# Tuning a nanobody against a bacterial T9SS sorting protein

The target is a bacterial T9SS type A sorting domain-containing protein, possibly a single domain of it. The site spans several strands and neighboring loops, mixing hydrophobic side chains with polar and charged groups.

Target sequence: NDKESRLSVYPSFVDHEVNIKGIPQTDSPTKIYIFNSSGEVLYIKEVYDNKQITVDCSGFNAGVYFVKVVSGNISMSERFIKK

Starting nanobody, 126 residues: EVQLVESGGGLVQPGGSLRLSCAASGFTFRGLDYIHWVRRAPGKGEELVARIFIEIGVTYYADSVKGRFTISADISKNTAYLQMNSLRVEDTAVYYCARSSYSGGEYYSGLDNAHWGQGTLVTVSS

Modelled complex:
């Protein structure tokens, strides 16, 4: 039930790692992008299941970041703040 | 030969609009490419005006142009665009298209290795 899937990105205020769950299950591979407020992409990962992923953000500068998940025709977005 | 060719520049009155094009030849724009529009006014340094990361369409705009300019890319035509509305005298500059690619890491410095076009002149004057 795709309409009930919700992308969950936690914690909202990140020290070292951000967790991403609620990745949609489709027939297509899923790509996960993290980019900053300047539109610079810092992370791209392609996944083939809907398992939770953890991203190491230790090297990210402080600021607002956006997570975009694309799978087939489904696109989901959330944000977090790196401390 | 790998080339970026800008077009669409010209003379326009304040409040007017222009659409700049950046056509690639000798290579194809790819999803992991950034397309940048950079302008250089007489006696001033370079200003990054707009940038797009093609694969997901994420954009950046300088504060001086937000709400007035729109960057886009059409991979099927191998062309990027800059729609410039509500033009002002201070937008007068030579506008350059540049292409760089995501490499994982510090990629703003990718303009050091970017492919550049020759520029197109935009003059905004009454």
């Amino acid at each position: 039930n795709d309409k009930e899937s919700r992308l969950s990105v936690y914690p909202s205020f990140v020290d070292h790692e951000v967790n991403i769950k609620g990745i949609p299950q489709t027939d297509s591979p899923t790509k996960i992008y993290i980019f900053n407020s300047s539109g610079e992409v810092l992370y791209i990962k392609e996944v083939y299941d809907n398992k939770q992923i953890t991203v190491d953000c230790s090297g990210f500068n402080a600021g607002v970041y956006f997570v975009k998940v694309v799978s087939g025709n489904i696109s989901m977005s959330e944000r977090f703040i790196k401390k | 030969e790998v080339q970026l060719v800008e077009s669409g520049g010209g003379l326009v009155q304040p409040g007017g609009s222009l659409r700049l094009s950046c056509a690639a030849s000798g290579f194809t724009f790819r999803g992991l490419d950034y397309i940048h529009w950079v302008r250089r006014a007489p006696g001033k340094g370079e200003e990054l005006v707009a940038r797009i990361f093609i694969e997901i369409g994420v954009t950046y705009y300088a504060d001086s142009v937000k709400g007035r300019f729109t960057i886009s890319a059409d991979i099927s035509k191998n062309t990027a665009y800059l729609q410039m509305n509500s033009l002002r005298v201070e937008d007068t500059a030579v506008y350059y298209c540049a292409r760089s690619s995501y490499s994982g890491g510090e990629y703003y410095s990718g303009l050091d290795n970017a492919h550049w076009g020759q520029g197109t002149l935009v003059t905004v004057s009454s």

All structures and binding effects here are computed, not measured, and may be mistaken. Numbering runs sequentially along each chain rather than following an antibody scheme.

Of the nanobody's three binding loops, CDR2 initially supplies most contacts, covering target Lys31, Tyr33, Phe35 and the loop around Ser38. CDR1 meets target Val41, while CDR3 reaches Val41, Leu42 and Ile44. Each step mutates the incumbent, the best binder so far.

## 1. Glycine 105 to arginine

Binder Gly105, in CDR3, has no steady target contact. Where does an arginine variant stand relative to the starting design?

Ahead in predicted binding, so it becomes the incumbent. Arg105 only grazes target Glu40, Val41 and Leu42, but binder Glu106 now rests against target Leu42 and hydrogen-bonds to Asn61. The benefit may be indirect, with the loop repositioned once its flexible glycine is gone.

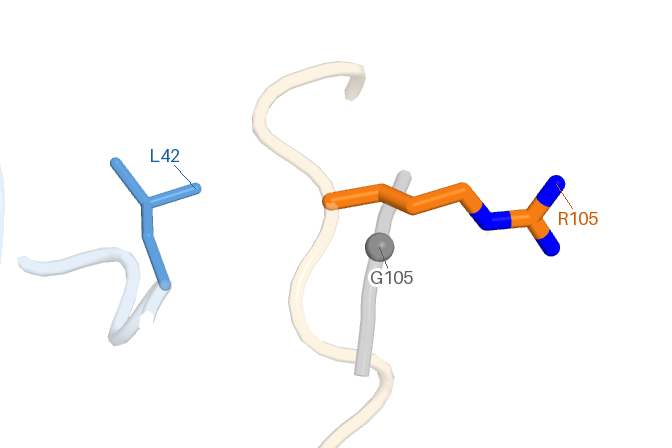
Glycine 105 to arginine near target Leu42, with the old residue gray, the new orange and the target blue. The close-ups each come from a single predicted structure, whose polar contacts are dashed; the text follows the consensus of the predictions, so the two can differ.

## 2. Tyrosine 102 to phenylalanine, glutamate 106 to methionine

In CDR3, Tyr102 lies against target Val41 and Ile44. Binder Glu106 touches target Leu42 and hydrogen-bonds to Asn36, Asn61 and Tyr65. Does replacing both reduce affinity?

Yes, predicted affinity falls, and the incumbent stays. Phe102 keeps the ring's contacts, while Met106 merely brushes target Leu42. The lost hydrogen bonds are the likelier cause, though the mutations are not tested separately.

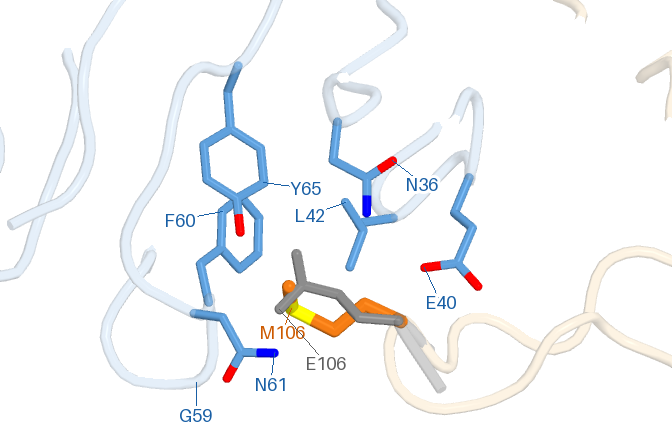
Glutamate 106 to methionine, with target Asn36, Leu42, Asn61 and Tyr65.

## 3. Tyrosine 102 to valine

Binder Tyr102 covers target Val41 and Ile44. In which direction does valine push binding?

Sharply downward in the prediction, so it is dropped. Val102 makes no lasting contact, and binder Glu106 lets go of target Asn61. Valine is hydrophobic but probably too short to reach this patch.

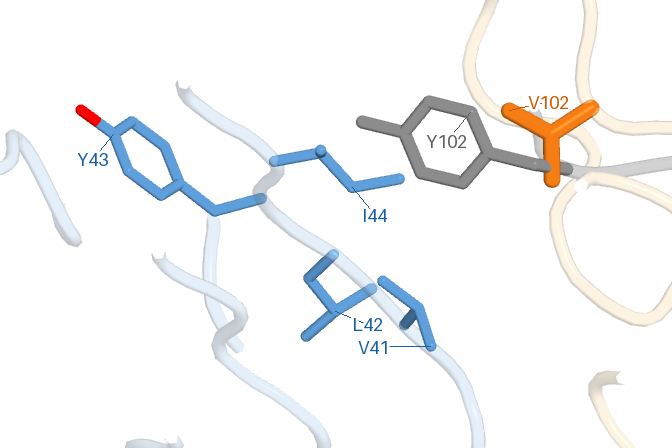
Tyrosine 102 to valine beside target Val41 through Ile44.

## 4. Tyrosine 107 to threonine

Tyr107, in CDR3, only skims target Glu40 and Asn61. What effect does threonine have on affinity?

No discernible one is predicted, and tyrosine stays. Thr107 still skims target Glu40, suggesting that the ring contributes little.

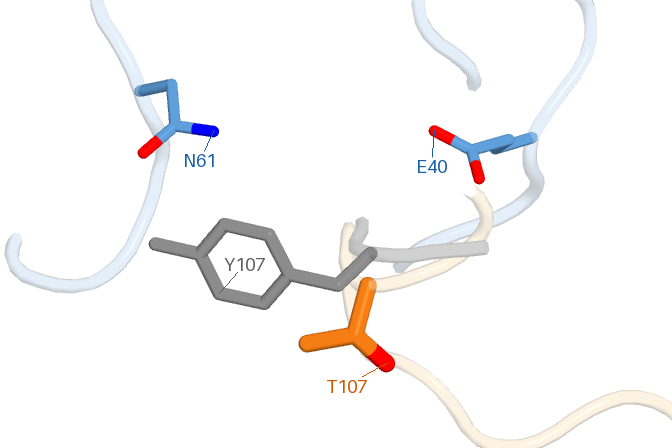
Tyrosine 107 to threonine near target Glu40 and Asn61.

## 5. Valine 58 to isoleucine

Val58, in CDR2, sits against target Phe35 and Gly39. If we swap in isoleucine, does the binder hold on any differently?

Not really: modelled binding is about the same, so valine remains. Ile58 meets the same partners, and its extra carbon seems tolerated without adding anything.

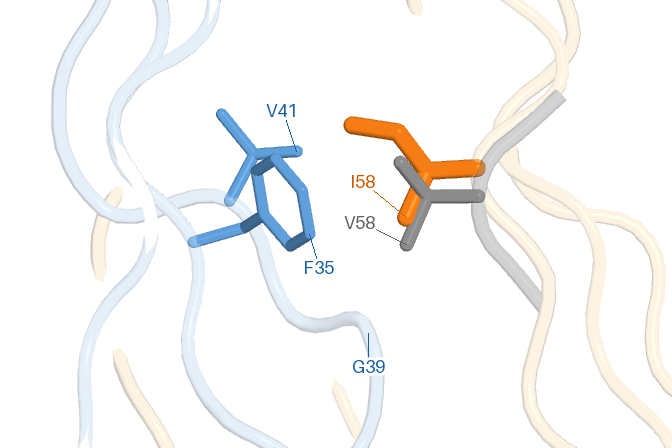
Valine 58 to isoleucine, with target Phe35, Gly39 and Val41.

## 6. Valine 58 to aspartate

If the binder instead carried aspartate where Val58 meets target Phe35 and Gly39, would binding get stronger?

No, it is predicted to weaken greatly, and valine stays. No reliable bound structure emerges. A likely reason is the cost of stripping water from a carboxylate to press it against a nonpolar ring.

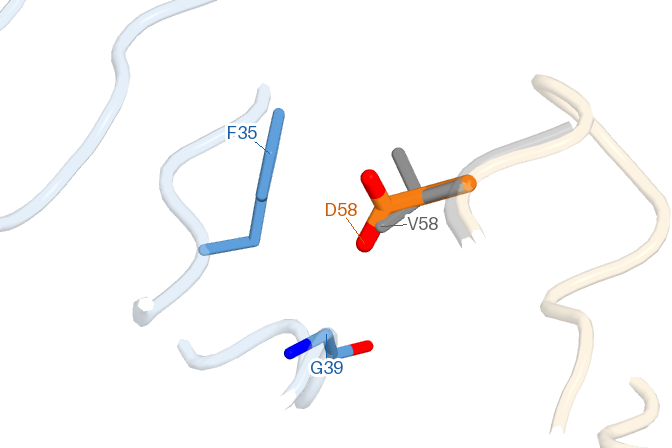
Valine 58 to aspartate, laid onto the earlier design's pose beside target Phe35 and Gly39.

## 7. Tyrosine 107 to isoleucine, tyrosine 108 to threonine

Both CDR3 tyrosines lightly touch target Glu40, and the first also grazes target Asn61. Where does this double variant stand against the incumbent?

Ahead in computed binding, and both mutations carry forward. Ile107 nestles against target Glu40 and hydrogen-bonds to it through its own backbone, while Thr108 stays peripheral. Binder Tyr102 gains a hydrogen bond to the backbone of target Ile44.

There are apparent costs: binder Glu106 now touches the like-charged target Glu40 and loses its bonds to target Tyr65 and the Asn61 backbone. The loop may fit better overall, but neither mutation can take sole credit.

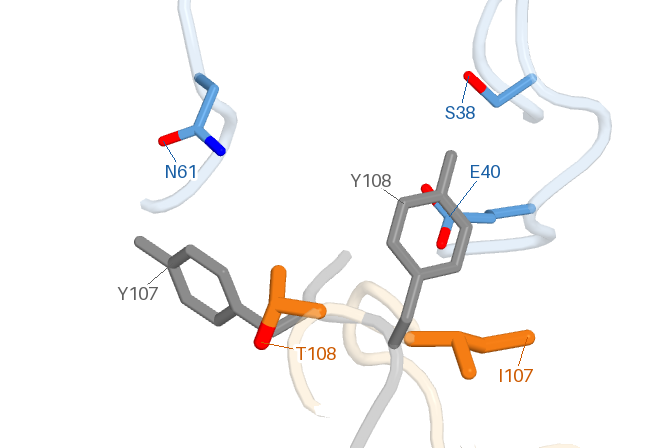
Tyrosine 107 to isoleucine and tyrosine 108 to threonine, with target Ser38, Glu40 and Asn61.

## 8. Threonine 28 to serine, aspartate 33 to tyrosine

Neither of these CDR1 residues consistently touches the target. Does changing them reduce affinity?

No, predicted affinity rises, making this the incumbent. Binder Ser28 and Tyr33 also lack steady contacts, but binder Leu32 now meets target Ile44, while binder Phe53 leaves target Tyr33. CDR1 may settle differently, though the contacts do not reveal which mutation matters.

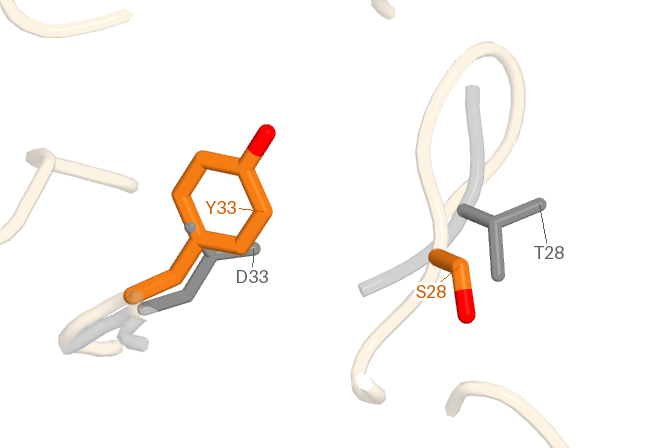
Threonine 28 to serine and aspartate 33 to tyrosine, with no target residue close enough to draw.

## 9. Tyrosine 34 to lysine, tyrosine 102 to phenylalanine

Tyr34, in CDR1, leans on target Glu40 and hydrogen-bonds to the Val41 backbone. Binder Tyr102 covers target Val41 and Ile44, bonding to the latter's backbone. Which way do these replacements push binding?

Steeply downward, as modelled, and the pair is discarded. The variant cannot be placed with confidence. Removing both hydroxyls plausibly costs both backbone bonds, but each mutation's share is unknown.

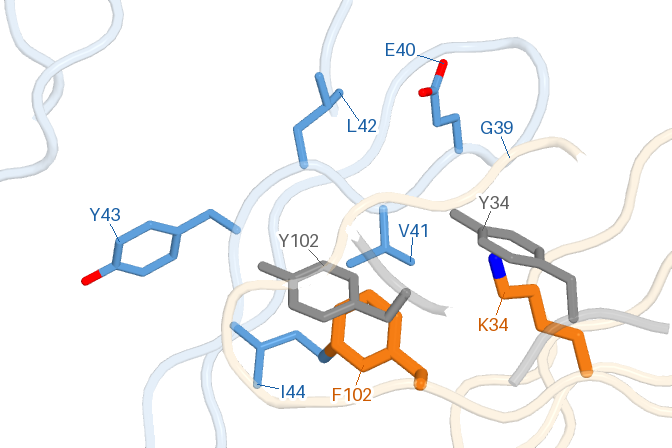
Tyrosine 34 to lysine and tyrosine 102 to phenylalanine, along target Gly39 through Ile44.

## 10. Phenylalanine 53 to histidine, glycine 104 to isoleucine

Phe53, in CDR2, presses on target Val41 and Ile44. Gly104, in CDR3, grazes target Val41 and Leu42. How does this pair of mutations affect affinity?

Predicted affinity decreases greatly, so neither is kept, and the bound arrangement is uncertain. Histidine may be too polar for the patch, isoleucine may distort the loop, or both.

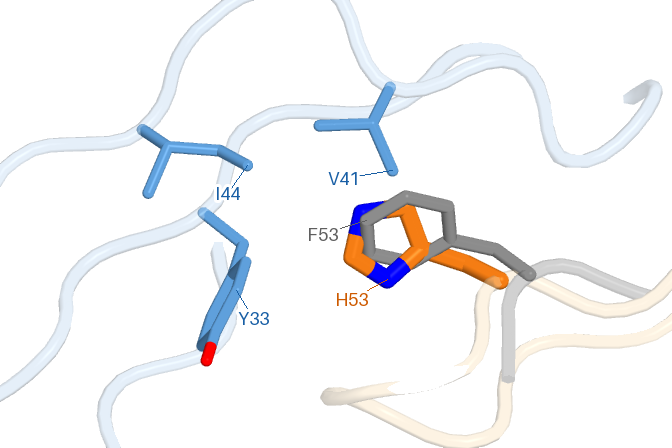
Phenylalanine 53 to histidine, with target Tyr33, Val41 and Ile44.

## 11. Isoleucine 56 to threonine

Ile56, in CDR2, lies against the aromatic target residues Tyr33 and Phe35. With threonine swapped in, does the binder hold on differently?

Yes, it is predicted to lose much of its hold, so isoleucine stays. There is no trustworthy pose to inspect, but the smaller, polar threonine probably covers those rings poorly.

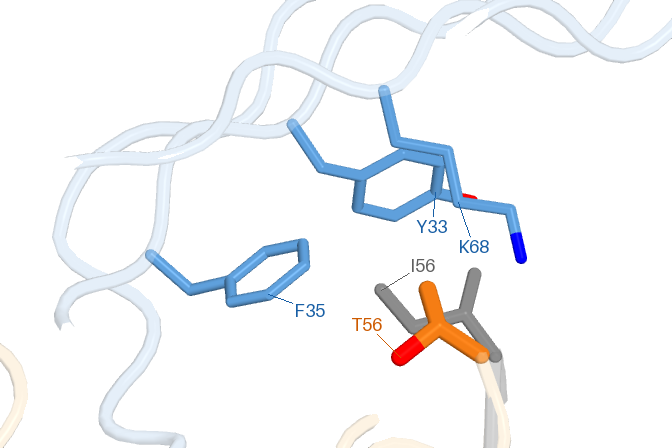
Isoleucine 56 to threonine, laid onto the earlier design's pose near target Tyr33, Phe35 and Lys68.

## 12. Tyrosine 34 to phenylalanine, glycine 104 to aspartate

Binder Tyr34 contacts target Glu40 and bonds to the Val41 backbone, while binder Gly104 skims target Val41 and Leu42. Would binding strengthen with both replaced?

No, it is expected to weaken markedly, and the incumbent stands. Phe34 touches target Val41 without the hydrogen bond, and Asp104 finds no steady partner. Binder Tyr102 also loses its bond to target Ile44, and binder Glu106 leaves target Glu40. Either the missing hydroxyl or a disturbed CDR3 could be responsible.

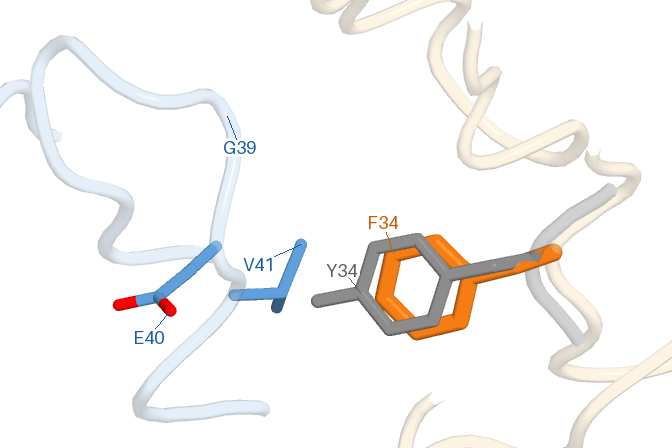
Tyrosine 34 to phenylalanine beside target Gly39, Glu40 and Val41.

## 13. Arginine 105 to leucine, glutamate 106 to aspartate

Binder Arg105 brushes target Val41 and Leu42. Its neighbor Glu106 touches target Glu40 and hydrogen-bonds to Asn61. Where does the variant stand against the incumbent?

Far behind in predicted binding, so it is set aside. Neither new residue holds a contact, and binder Ile107 loses its backbone bond to target Glu40. Aspartate may be too short despite keeping the charge, or leucine may shift the loop.

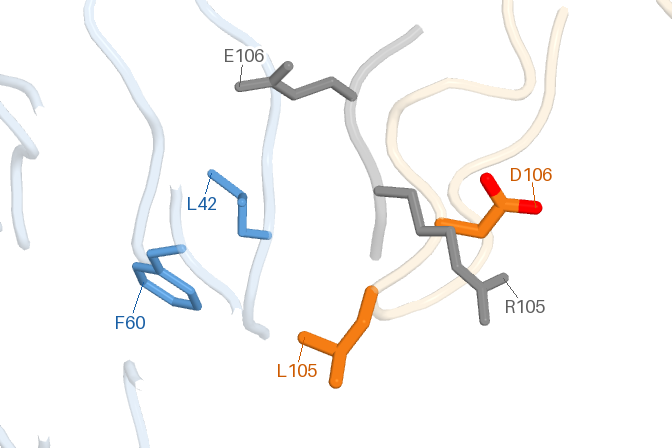
Arginine 105 to leucine and glutamate 106 to aspartate near target Leu42 and Phe60, with the old binder laid onto the new pose.

## 14. Glutamate 55 to lysine

Glu55, in CDR2, forms a salt bridge with target Lys31 and both touches and hydrogen-bonds to target Tyr33. Does lysine reduce affinity?

Yes, computed affinity drops, and glutamate stays. Lys55 still rests on target Tyr33 but loses the hydrogen bond and puts a positive charge beside target Lys31. Trading attraction for repulsion likely explains the loss.

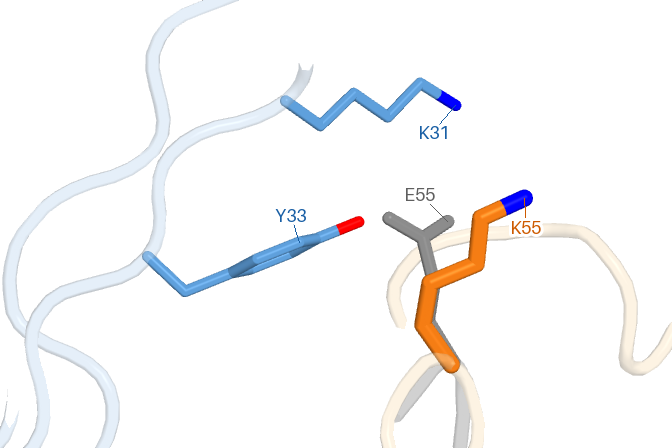
Glutamate 55 to lysine, with target Lys31 and Tyr33.

## 15. Tyrosine 34 to phenylalanine, isoleucine 56 to histidine

Binder Tyr34 engages target Glu40 and the Val41 backbone, while binder Ile56 covers target Tyr33 and Phe35. In which direction do these mutations push binding?

Far downward, by prediction, so both are dropped. No dependable complex results. The lost hydroxyl and a more polar residue at 56 could each contribute, consistent with steps 11 and 12.

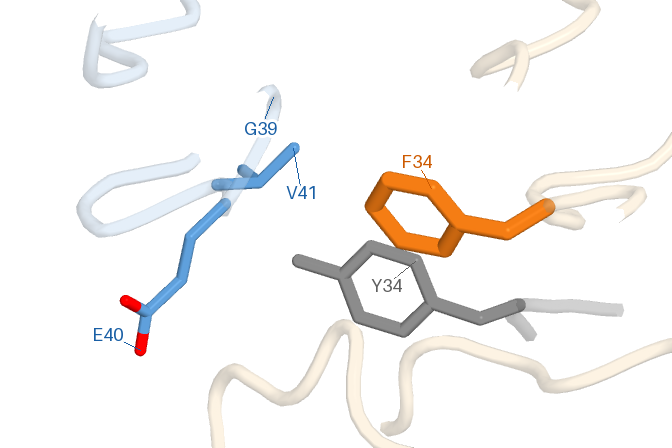
Tyrosine 34 to phenylalanine, with target Gly39, Glu40 and Val41.

## 16. Tyrosine 102 to histidine

Binder Tyr102 spans target Val41 and Ile44 and hydrogen-bonds to the Ile44 backbone. What does histidine do to affinity?

Predicted affinity decreases sharply, and tyrosine stays. His102 has no stable contact, and binder Glu106 loses target Glu40 and Asn61, although binder Ser109 gains a hydrogen bond to that Glu40. As with valine, the smaller side chain probably cannot span the patch.

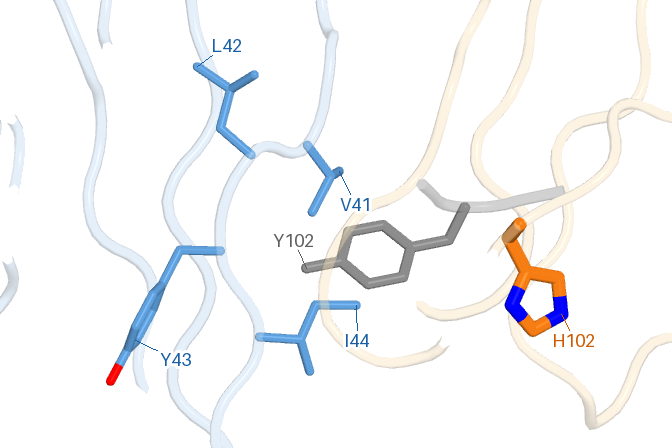
Tyrosine 102 to histidine beside target Val41 through Ile44.

## What this target wants

The best design comes from step 8 and is predicted to bind far better than the start. It carries Ser28, Tyr33, Arg105, Ile107 and Thr108.

Final sequence: EVQLVESGGGLVQPGGSLRLSCAASGFSFRGLYYIHWVRRAPGKGEELVARIFIEIGVTYYADSVKGRFTISADISKNTAYLQMNSLRVEDTAVYYCARSSYSGREITSGLDNAHWGQGTLVTVSS

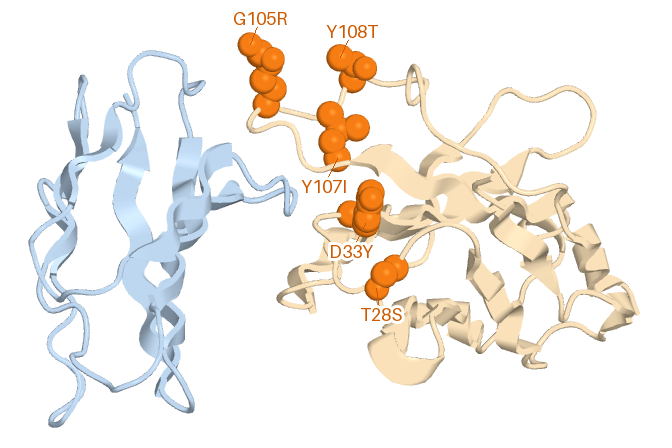
The final complex, with the target pale blue, the binder pale orange and side chains that differ from the start as orange spheres.

In this confidently modelled interface, the predictions favor hydrophobic cover for two patches. Binder Ile56 and Val58 handle the area around target Tyr33 and Phe35, with isoleucine also acceptable at 58. Binder Phe53 and Tyr102 cover target Val41 and Ile44, helped by binder Leu32.

Around these patches, they favor polar partners: binder Glu55 for target Lys31, binder Glu106 for target Asn61, and the hydroxyls of binder Tyr34 and Tyr102 for the target backbone. The evidence for positions 34, 53 and 106 comes only from paired mutations, and binder Arg51 and Tyr60, which meet target Ser38, go untested.

The predictions argue against charge at binder position 58, a small polar residue at 56, positive charge at 55 and smaller side chains at 102. Replacing binder Gly104 also looks risky, though it is never changed alone. The predicted gains all come from CDR1 and CDR3 positions that had little direct contact, which favors keeping the central contacts and varying their neighbors.